Client: The target is a bacterial VapC family toxin from a type II toxin-antitoxin system. The site is mostly helical, mixing hydrophobic and acidic side chains.

Target sequence: MMPAVPTFLDSGVLMAAFQGNSEAHALARQIIDDPQREFLLSDLVRLEVLPKAVYHNRTDEVYFYEAVFESALTVASTDPKSVDRALALAKQYGLGAVDACLAEAAITLNAHEFVTTERPSKAYFRLNGTTSTRFISIAELAP

Starting 80-residue minibinder: SARWELFFAVAMAIELLEEGRREQNDGFKDLLRENLKNYGFSKGVQDDIVALMKEYFDKGIEVDVKKLLKKFVDIYKKHS

Folding the sequences together gives this model.
Amino acid sequence: MMPAVPTFLDSGVLMAAFQGNSEAHALARQIIDDPQREFLLSDLVRLEVLPKAVYHNRTDEVYFYEAVFESALTVASTDPKSVDRALALAKQYGLGAVDACLAEAAITLNAHEFVTTERPSKAYFRLNGTTSTRFISIAELAP
Amino acid sequence: SARWELFFAVAMAIELLEEGRREQNDGFKDLLRENLKNYGFSKGVQDDIVALMKEYFDKGIEVDVKKLLKKFVDIYKKHS
């Protein structure tokens, strides 16, 4: 049996997936190519990656991100209620504002995994064990 | 799966199509085929994608990323 793995991707994973010659790029491609994963994203991830690509006329980057967003199972919206939930997480676990909103989105969408390019010392990882969502660094996927 | 390759192929195909439209130059098809080959797509996939993008160029079809991605996925599956 091959159950789907709802996977929330942060902006760093999307940027690493687009281009590069780093281990992060290779691991991000591995995530993108995993057929069991169904992607979860949020409008804040879009806000983090798309505007700079558009402003600098990086057409291939723009359409790569648009293809990723079009393939996503769900793209979470940000509204006053989601911000209130994110605020609670930020207070309890010491998360930065955007990080708290992304963590909230992943938890609310029932993500199995939240994948980030951030180092394991980041506050995200304090959430492990408190929710069903597992926060993982892309580095944990290295052989 | 070739999901990353398909996302990148869609992005690259749109970029080349837009450049070809601005320059009124259908040579973009040669670059498109070369890039698809370099990403490891089969000749059948190359042929069908190039024909599809030629149709977009010739008929002035407006790009819709969702529709185009679905067509690329269908082409890939046809030749799998």
């Amino acid at each position: 049996m091959m159950p789907a793995v709802p996977t929330f991707l942060d902006s760093g994973v999307l940027m690493a997936a687009f281009q590069g010659n780093s281990e992060a790029h290779a691991l991000a491609r591995q995530i993108i190519d995993d057929p069991q994963r169904e992607f979860l994203l949020s409008d804040l991830v879009r806000l983090e990656v798309l505007p700079k690509a558009v402003y600098h006329n990086r057409t291939d980057e723009v359409y790569f991100y648009e293809a990723v967003f079009e393939s996503a199972l769900t793209v979470a919206s940000t509204d006053p209620k989601s911000v209130d939930r994110a605020l609670a997480l930020a207070k309890q676990y010491g998360l930065g504002a955007v990080d708290a909103c992304l963590a909230e989105a992943a938890i609310t969408l029932n993500a199995h995994e939240f994948v980030t390019t951030e180092r394991p010392s980041k506050a995200y990882f304090r959430l492990n064990g408190t929710t069903s969502t597992r926060f993982i660094s892309i580095a944990e996927l290295a052989p | 799966s070739a999901r990353w390759e398909l996302f990148f192929a869609v992005a690259m195909a749109i970029e080349l199509l837009e450049e070809g439209r601005r320059e009124q130059n259908d040579g973009f098809k040669d670059l498109l085929r070369e890039n698809l080959k370099n990403y490891g797509f089969s000749k059948g996939v190359q042929d069908d994608i190039v024909a599809l993008m030629k149709e977009y160029f010739d008929k002035g079809i407006e790009v819709d990323v969702k529709k185009l991605l679905k067509k690329f996925v269908d082409i890939y599956k046809k030749h799998s």

Consultant: The binder meets it mainly through helix 1, with help from helix 4. All structures and binding changes here are computed predictions, unconfirmed by measurement.

Client: Judge binder Glu15 to Lys, in helix 1: does predicted binding drop?

Consultant: No, it climbs. Glu15 puts a negative charge beside target Asp60. Lysine still lies against target Thr59 and Asp60 but forms a salt bridge with the latter, probably turning repulsion into attraction. This variant becomes the current lead.

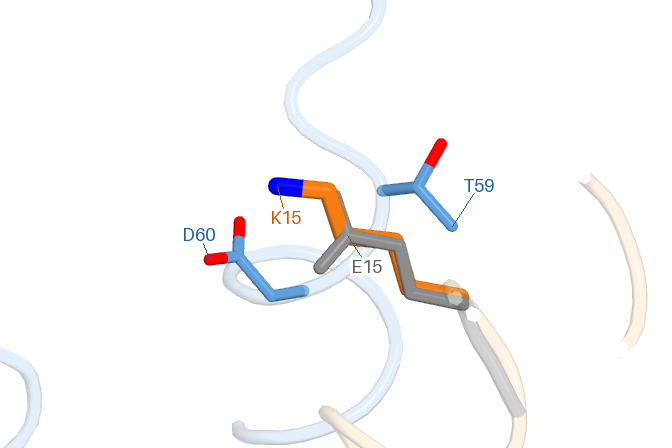
Glu15 to Lys beside Thr59 and Asp60, with the old side chain gray, the new orange and target residues blue. Only one of the repeated predictions is pictured each time, with dashes for its possible hydrogen bonds; the discussion ignores those that don't recur across predictions.

Client: Is Arg3 to Phe, early in helix 1, predicted to be harmful or helpful?

Consultant: Very harmful. Arg3 hydrogen-bonds to the target backbone at Ile32, Asp34 and Arg37, and rests against Ile32 and Phe39. A phenyl ring cannot donate those bonds, which may be why the variant has no reliable placement.

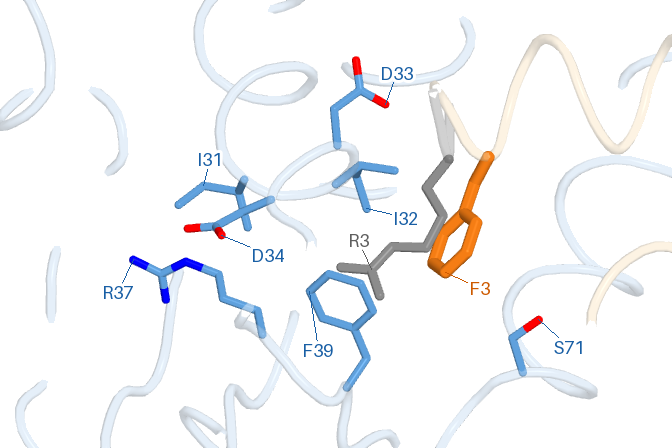
Arg3 to Phe near target Ile32, Asp34, Arg37 and Phe39.

Client: What's the verdict on Trp4 to Tyr, Ala11 to Met and Lys15 to Asn together?

Consultant: Unfavorable: much weaker predicted binding. Tyr4 keeps Trp4's hydrogen bond to target Ala17's backbone and adds one to Phe18's. But Met11 shifts from target Asp60 and Phe64 toward Glu66 and Ala67, Asn15 loses the salt bridge, and binder Ile14 and Glu18 leave target Tyr63. No single mutation can be blamed.

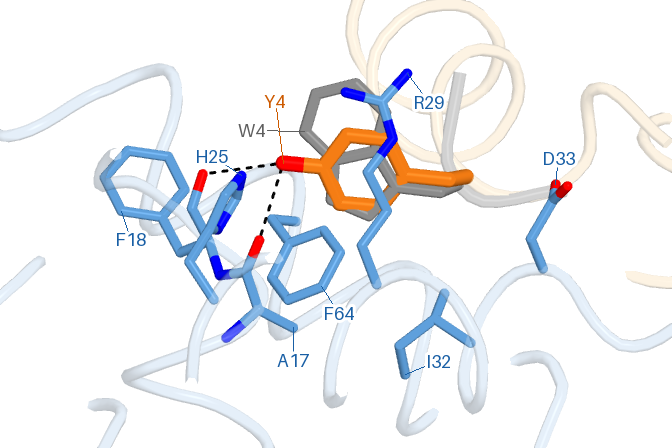
Trp4 to Tyr near target Ala17, Phe18 and His25.

Client: What's the outcome of Trp4 to Ile alone?

Consultant: No meaningful predicted shift. Isoleucine gives up the Ala17 hydrogen bond and the His25 contact but still meets target Arg29, Ile32 and Phe64, so that bond seems dispensable. The current lead keeps tryptophan.

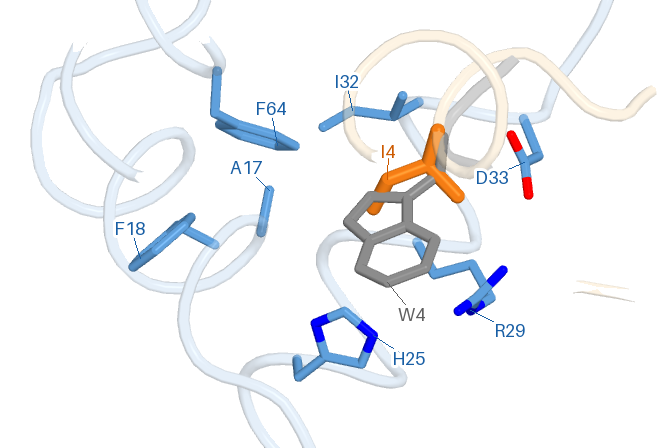
Trp4 to Ile among target Ala17, Arg29, Ile32 and Phe64.

Client: Judge Phe7 to Trp, also in helix 1: does predicted binding fall?

Consultant: Yes, steeply. Phe7 nestles among target Ile32, Phe64, Ala67, Val68 and Ser71. Tryptophan retains only Ala67 and Ser71, and binder Ser1 and Arg3 lose hydrogen bonds to target Asp33. The larger ring probably doesn't fit.

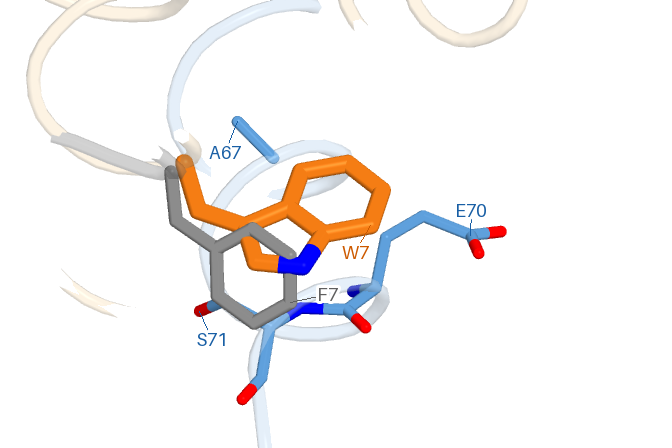
Phe7 to Trp near target Ala67, Glu70 and Ser71, with the old binder laid onto the new pose.

Client: Is Phe7 to Tyr harmful or helpful?

Consultant: Harmful in the prediction, though less so. Tyrosine keeps phenylalanine's contacts and even hydrogen-bonds to target Ser71. Perhaps this snug, largely hydrophobic pocket accommodates an added hydroxyl poorly.

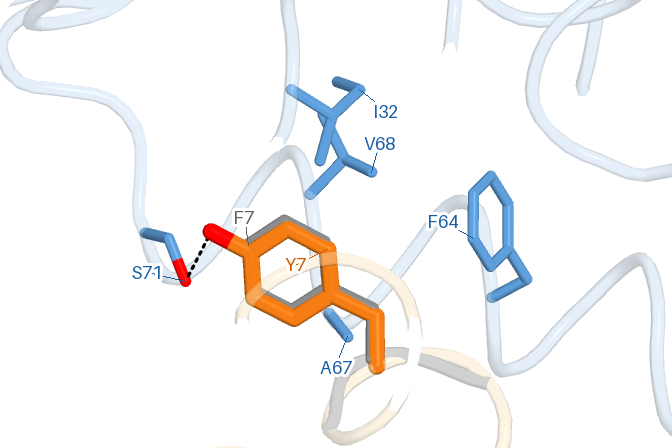
Phe7 to Tyr among target Ile32, Phe64, Ala67, Val68 and Ser71.

Client: What's the binding verdict on Arg3 to Glu?

Consultant: Strongly unfavorable, as modelled, and no dependable complex emerges. Glutamate cannot donate hydrogen bonds to backbone carbonyls as arginine does, and its charge likely suits target Asp33 and Asp34 badly.

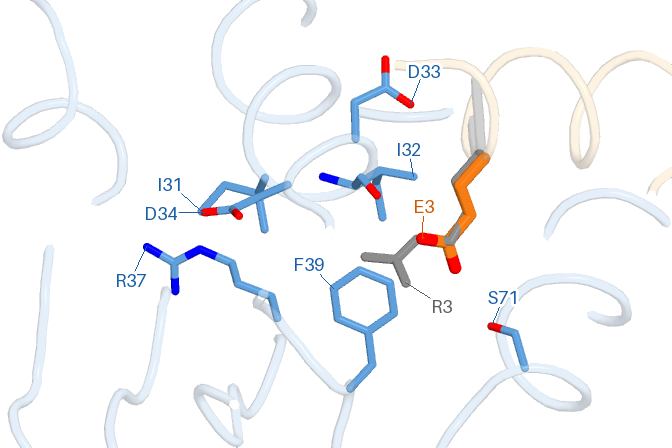
Arg3 to Glu near target Ile32, Asp33, Asp34 and Arg37, laid onto the earlier design's pose.

Client: What comes of combining Ser1 to Asn, Arg3 to Pro and Lys15 to Arg?

Consultant: A large predicted reduction. In the current lead, Ser1 at the binder's tip hydrogen-bonds to target Asp33's backbone and touches Pro35, but this variant's position is too uncertain to read contacts. Losing Arg3 is a plausible cause, though not isolated here.

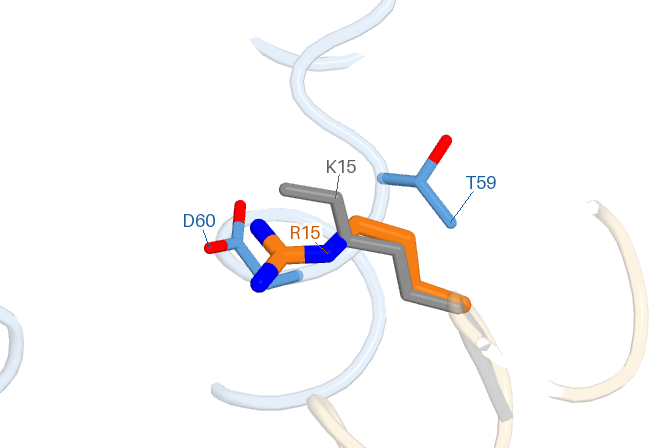
Lys15 to Arg beside target Thr59 and Asp60, laid onto the earlier design's pose.

Client: Judge Trp4 to Phe: is binding expected to drop?

Consultant: Yes, sharply. Phenylalanine keeps tryptophan's neighbors, including target His25, Arg29, Ile32 and Phe64. It loses the Ala17 hydrogen bond, but so does isoleucine without penalty, so the contacts don't explain this.

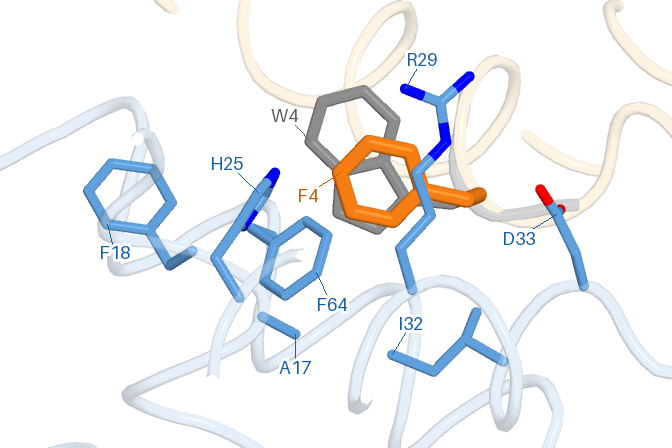
Trp4 to Phe among target Ala17, His25, Arg29, Ile32 and Phe64.

Client: Does Arg3 to Trp harm or help?

Consultant: It harms predicted binding greatly, leaving no trustworthy pose. Bulk apparently cannot replace arginine's flexible reach and its hydrogen bonds to the target backbone.

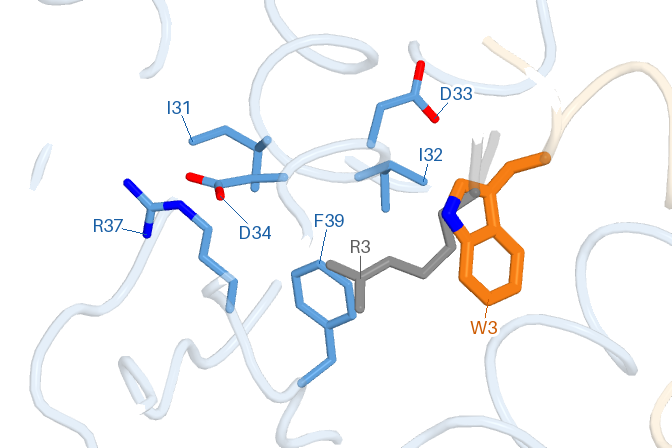
Arg3 to Trp near target Ile32, Asp34, Arg37 and Phe39.

Client: What's the verdict on Phe8 to Met, in helix 1?

Consultant: Favorable: stronger predicted binding. Both side chains touch target Phe18 and Phe64, so the contacts give no clear reason, though flexible methionine may settle better against those rings. This is now the current lead.

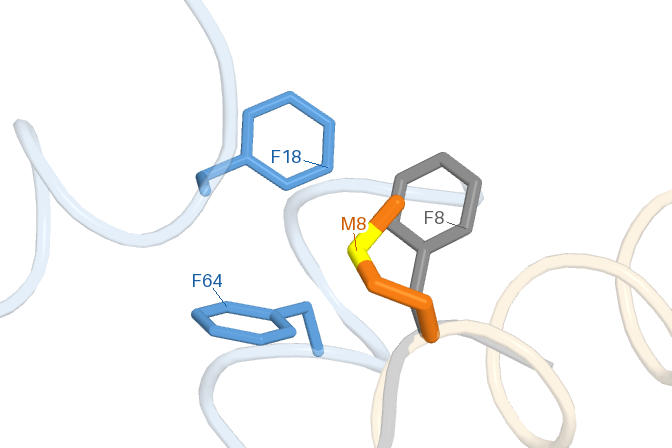
Phe8 to Met against target Phe18 and Phe64.

Client: What's the outcome of Ala11 to Gly, Met12 to Phe and, in helix 4, His79 to Asn?

Consultant: A predicted improvement, and all three enter the current lead. Ala11 sits against target Asp60, Tyr63 and Phe64, whereas glycine only grazes them. Phe12 brushes Asp60 where methionine has no stable contact, position 79 has none either way, and binder Glu18 loses its hydrogen bond to Tyr63. Relieved crowding is possible, but no mutation can take sole credit.

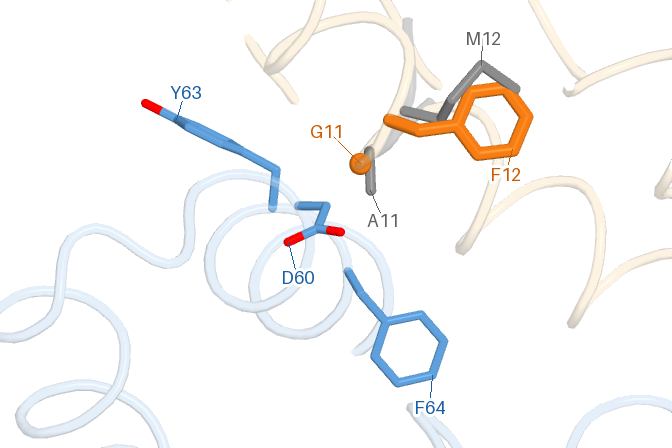
Ala11 to Gly and Met12 to Phe near target Asp60, Tyr63 and Phe64.

Client: Judge Gly11 to Glu: does predicted binding weaken?

Consultant: Yes, greatly. Glutamate presses against target Asp60 and Tyr63, and binder Lys15 loses touch with target Thr59, although Glu18 regains its Tyr63 bond. Added bulk and a negative charge beside Asp60 probably both hurt.

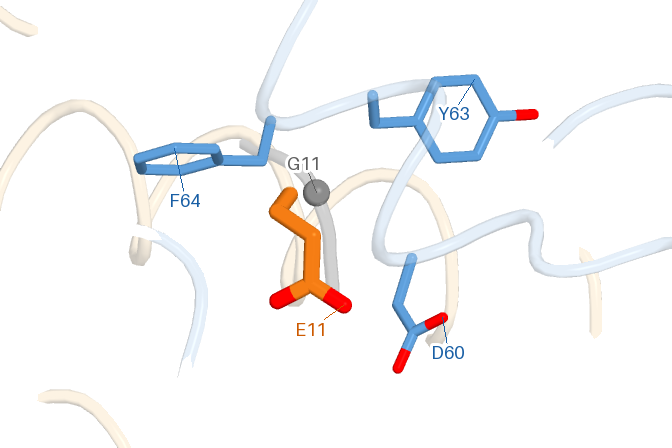
Gly11 to Glu near target Asp60, Tyr63 and Phe64.

Client: Are Gly11 to Ala, Lys15 to Arg and helix 4's Val65 to Ala together harmful or helpful?

Consultant: Very harmful, by prediction. Ala11 restores its earlier contacts and Arg15 keeps the salt bridge. Val65 leans on target Tyr63 and Glu66, while alanine only skims Glu66. That lost support could matter, but the effects can't be separated.

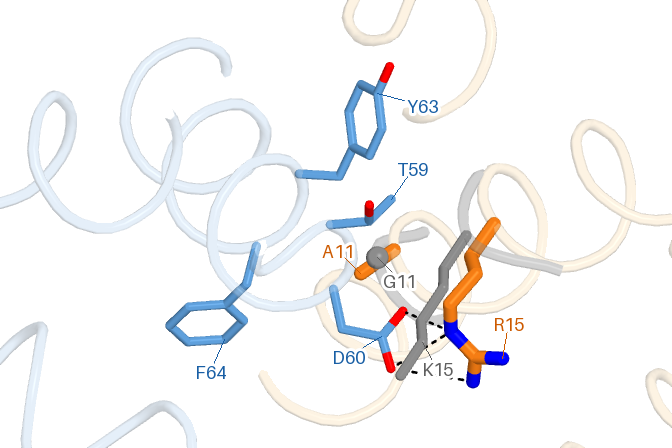
Gly11 to Ala and Lys15 to Arg near target Thr59, Asp60, Tyr63 and Phe64.

Client: What's the binding verdict on Phe12 to Val?

Consultant: Indifferent: no real predicted change. Either residue only brushes target Asp60, so the ring seems unimportant at this edge of the interface. Phe12 stays.

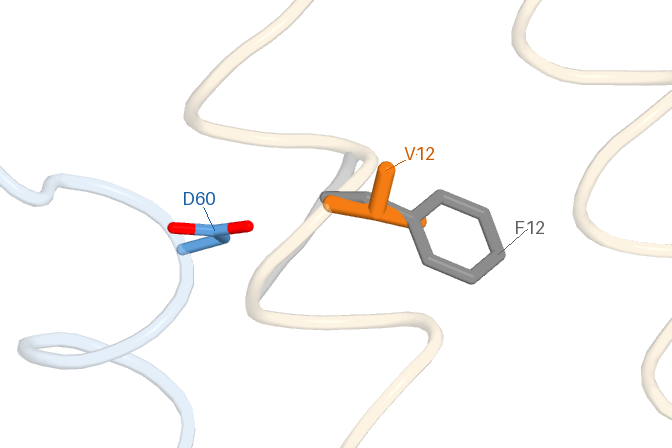
Phe12 to Val near target Asp60.

Client: What results from Met8 to Phe, Lys15 to Phe and helix 4's Leu69 to Phe?

Consultant: A large reduction in predicted binding. Phe8 touches the same target rings as methionine, Phe15 cannot form the Asp60 salt bridge, and Phe69 keeps target Ala67 but loses Glu70. Undoing the earlier gains at 8 and 15 likely contributes.

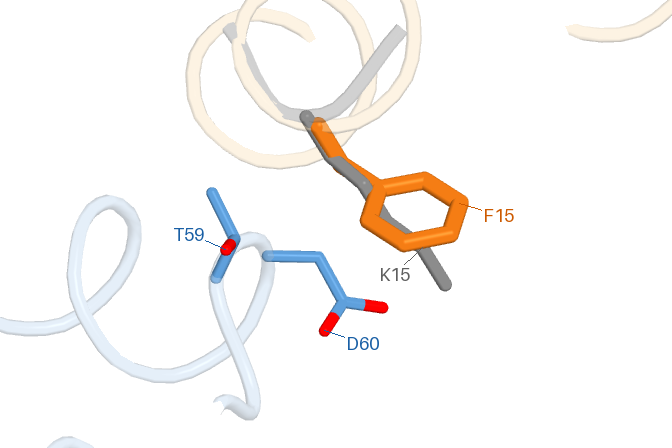
Lys15 to Phe beside target Thr59 and Asp60.

Client: Judge Glu18 to Asp, farther along helix 1: does predicted binding drop?

Consultant: No, it holds steady. Glu18 now only skims target Thr59 and Tyr63, and the shorter aspartate just Thr59, so there seems little to lose. The current lead is unchanged.

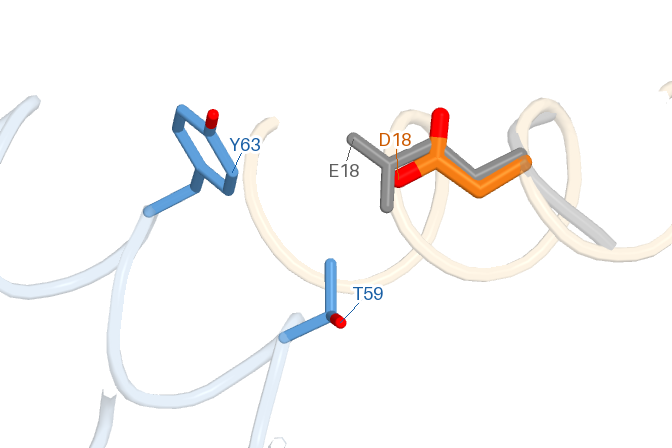
Glu18 to Asp near target Thr59 and Tyr63.

Client: Is the combination of Met8 to Leu, Gly11 to Arg and helix 4's Lys66 to Glu harmful or helpful?

Consultant: Very harmful in the prediction, with no credible docking to inspect. Arginine might overcrowd position 11, and replacing Lys66, which touches target Glu70, could set like charges together. Leucine's own effect is unknown.

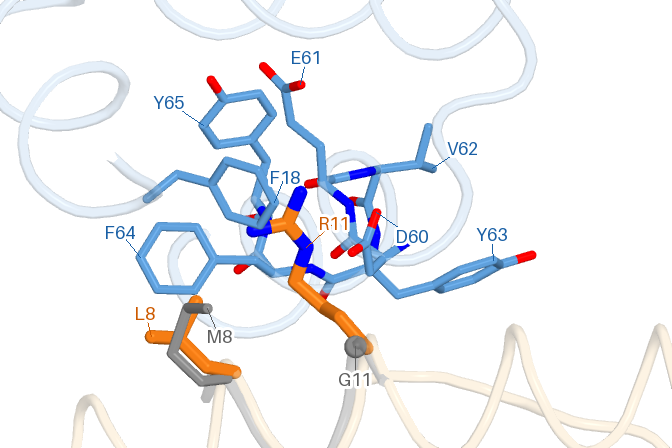
Gly11 to Arg and Met8 to Leu near target Phe18, Asp60, Tyr63 and Phe64, laid onto the earlier design's pose.

Client: Which design is best overall?

Consultant: The current lead, carrying Glu15 to Lys, Phe8 to Met, Ala11 to Gly, Met12 to Phe and His79 to Asn. Its modelled interface is confident, and its predicted binding is far better than the starting design's.

Final sequence: SARWELFMAVGFAIKLLEEGRREQNDGFKDLLRENLKNYGFSKGVQDDIVALMKEYFDKGIEVDVKKLLKKFVDIYKKNS

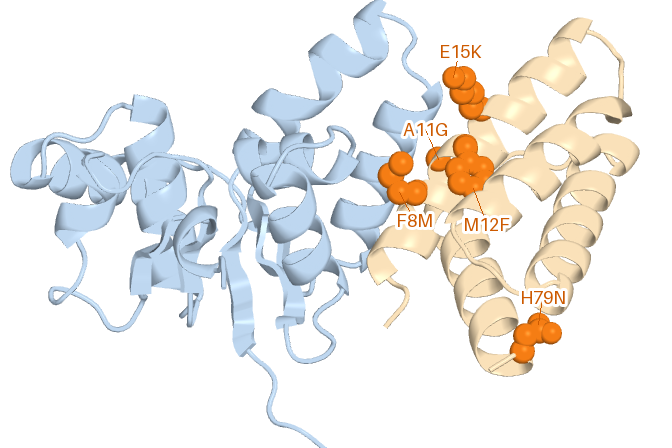
The final complex, target pale blue and binder pale orange, with side chains that differ from the start as orange spheres.

Client: So what does this target want from a binder?

Consultant: The predictions favor Arg3 bonding to the target backbone around Ile32 to Arg37, Phe7 filling the hydrophobic pocket, Met8 against target Phe18 and Phe64, and Lys15 pairing with target Asp60. Position 4 accepts tryptophan or isoleucine, and position 11 appears to need something very small. Binder Ile14, Val65, Lys66 and Leu69 cover the target from Tyr63 to Glu70, though none is varied alone, while positions 12 and 18 tolerate the swaps tried.

The predictions argue against replacing Arg3, enlarging Phe7, using phenylalanine at 4, or placing glutamate at 11 or 15, next to target Asp60.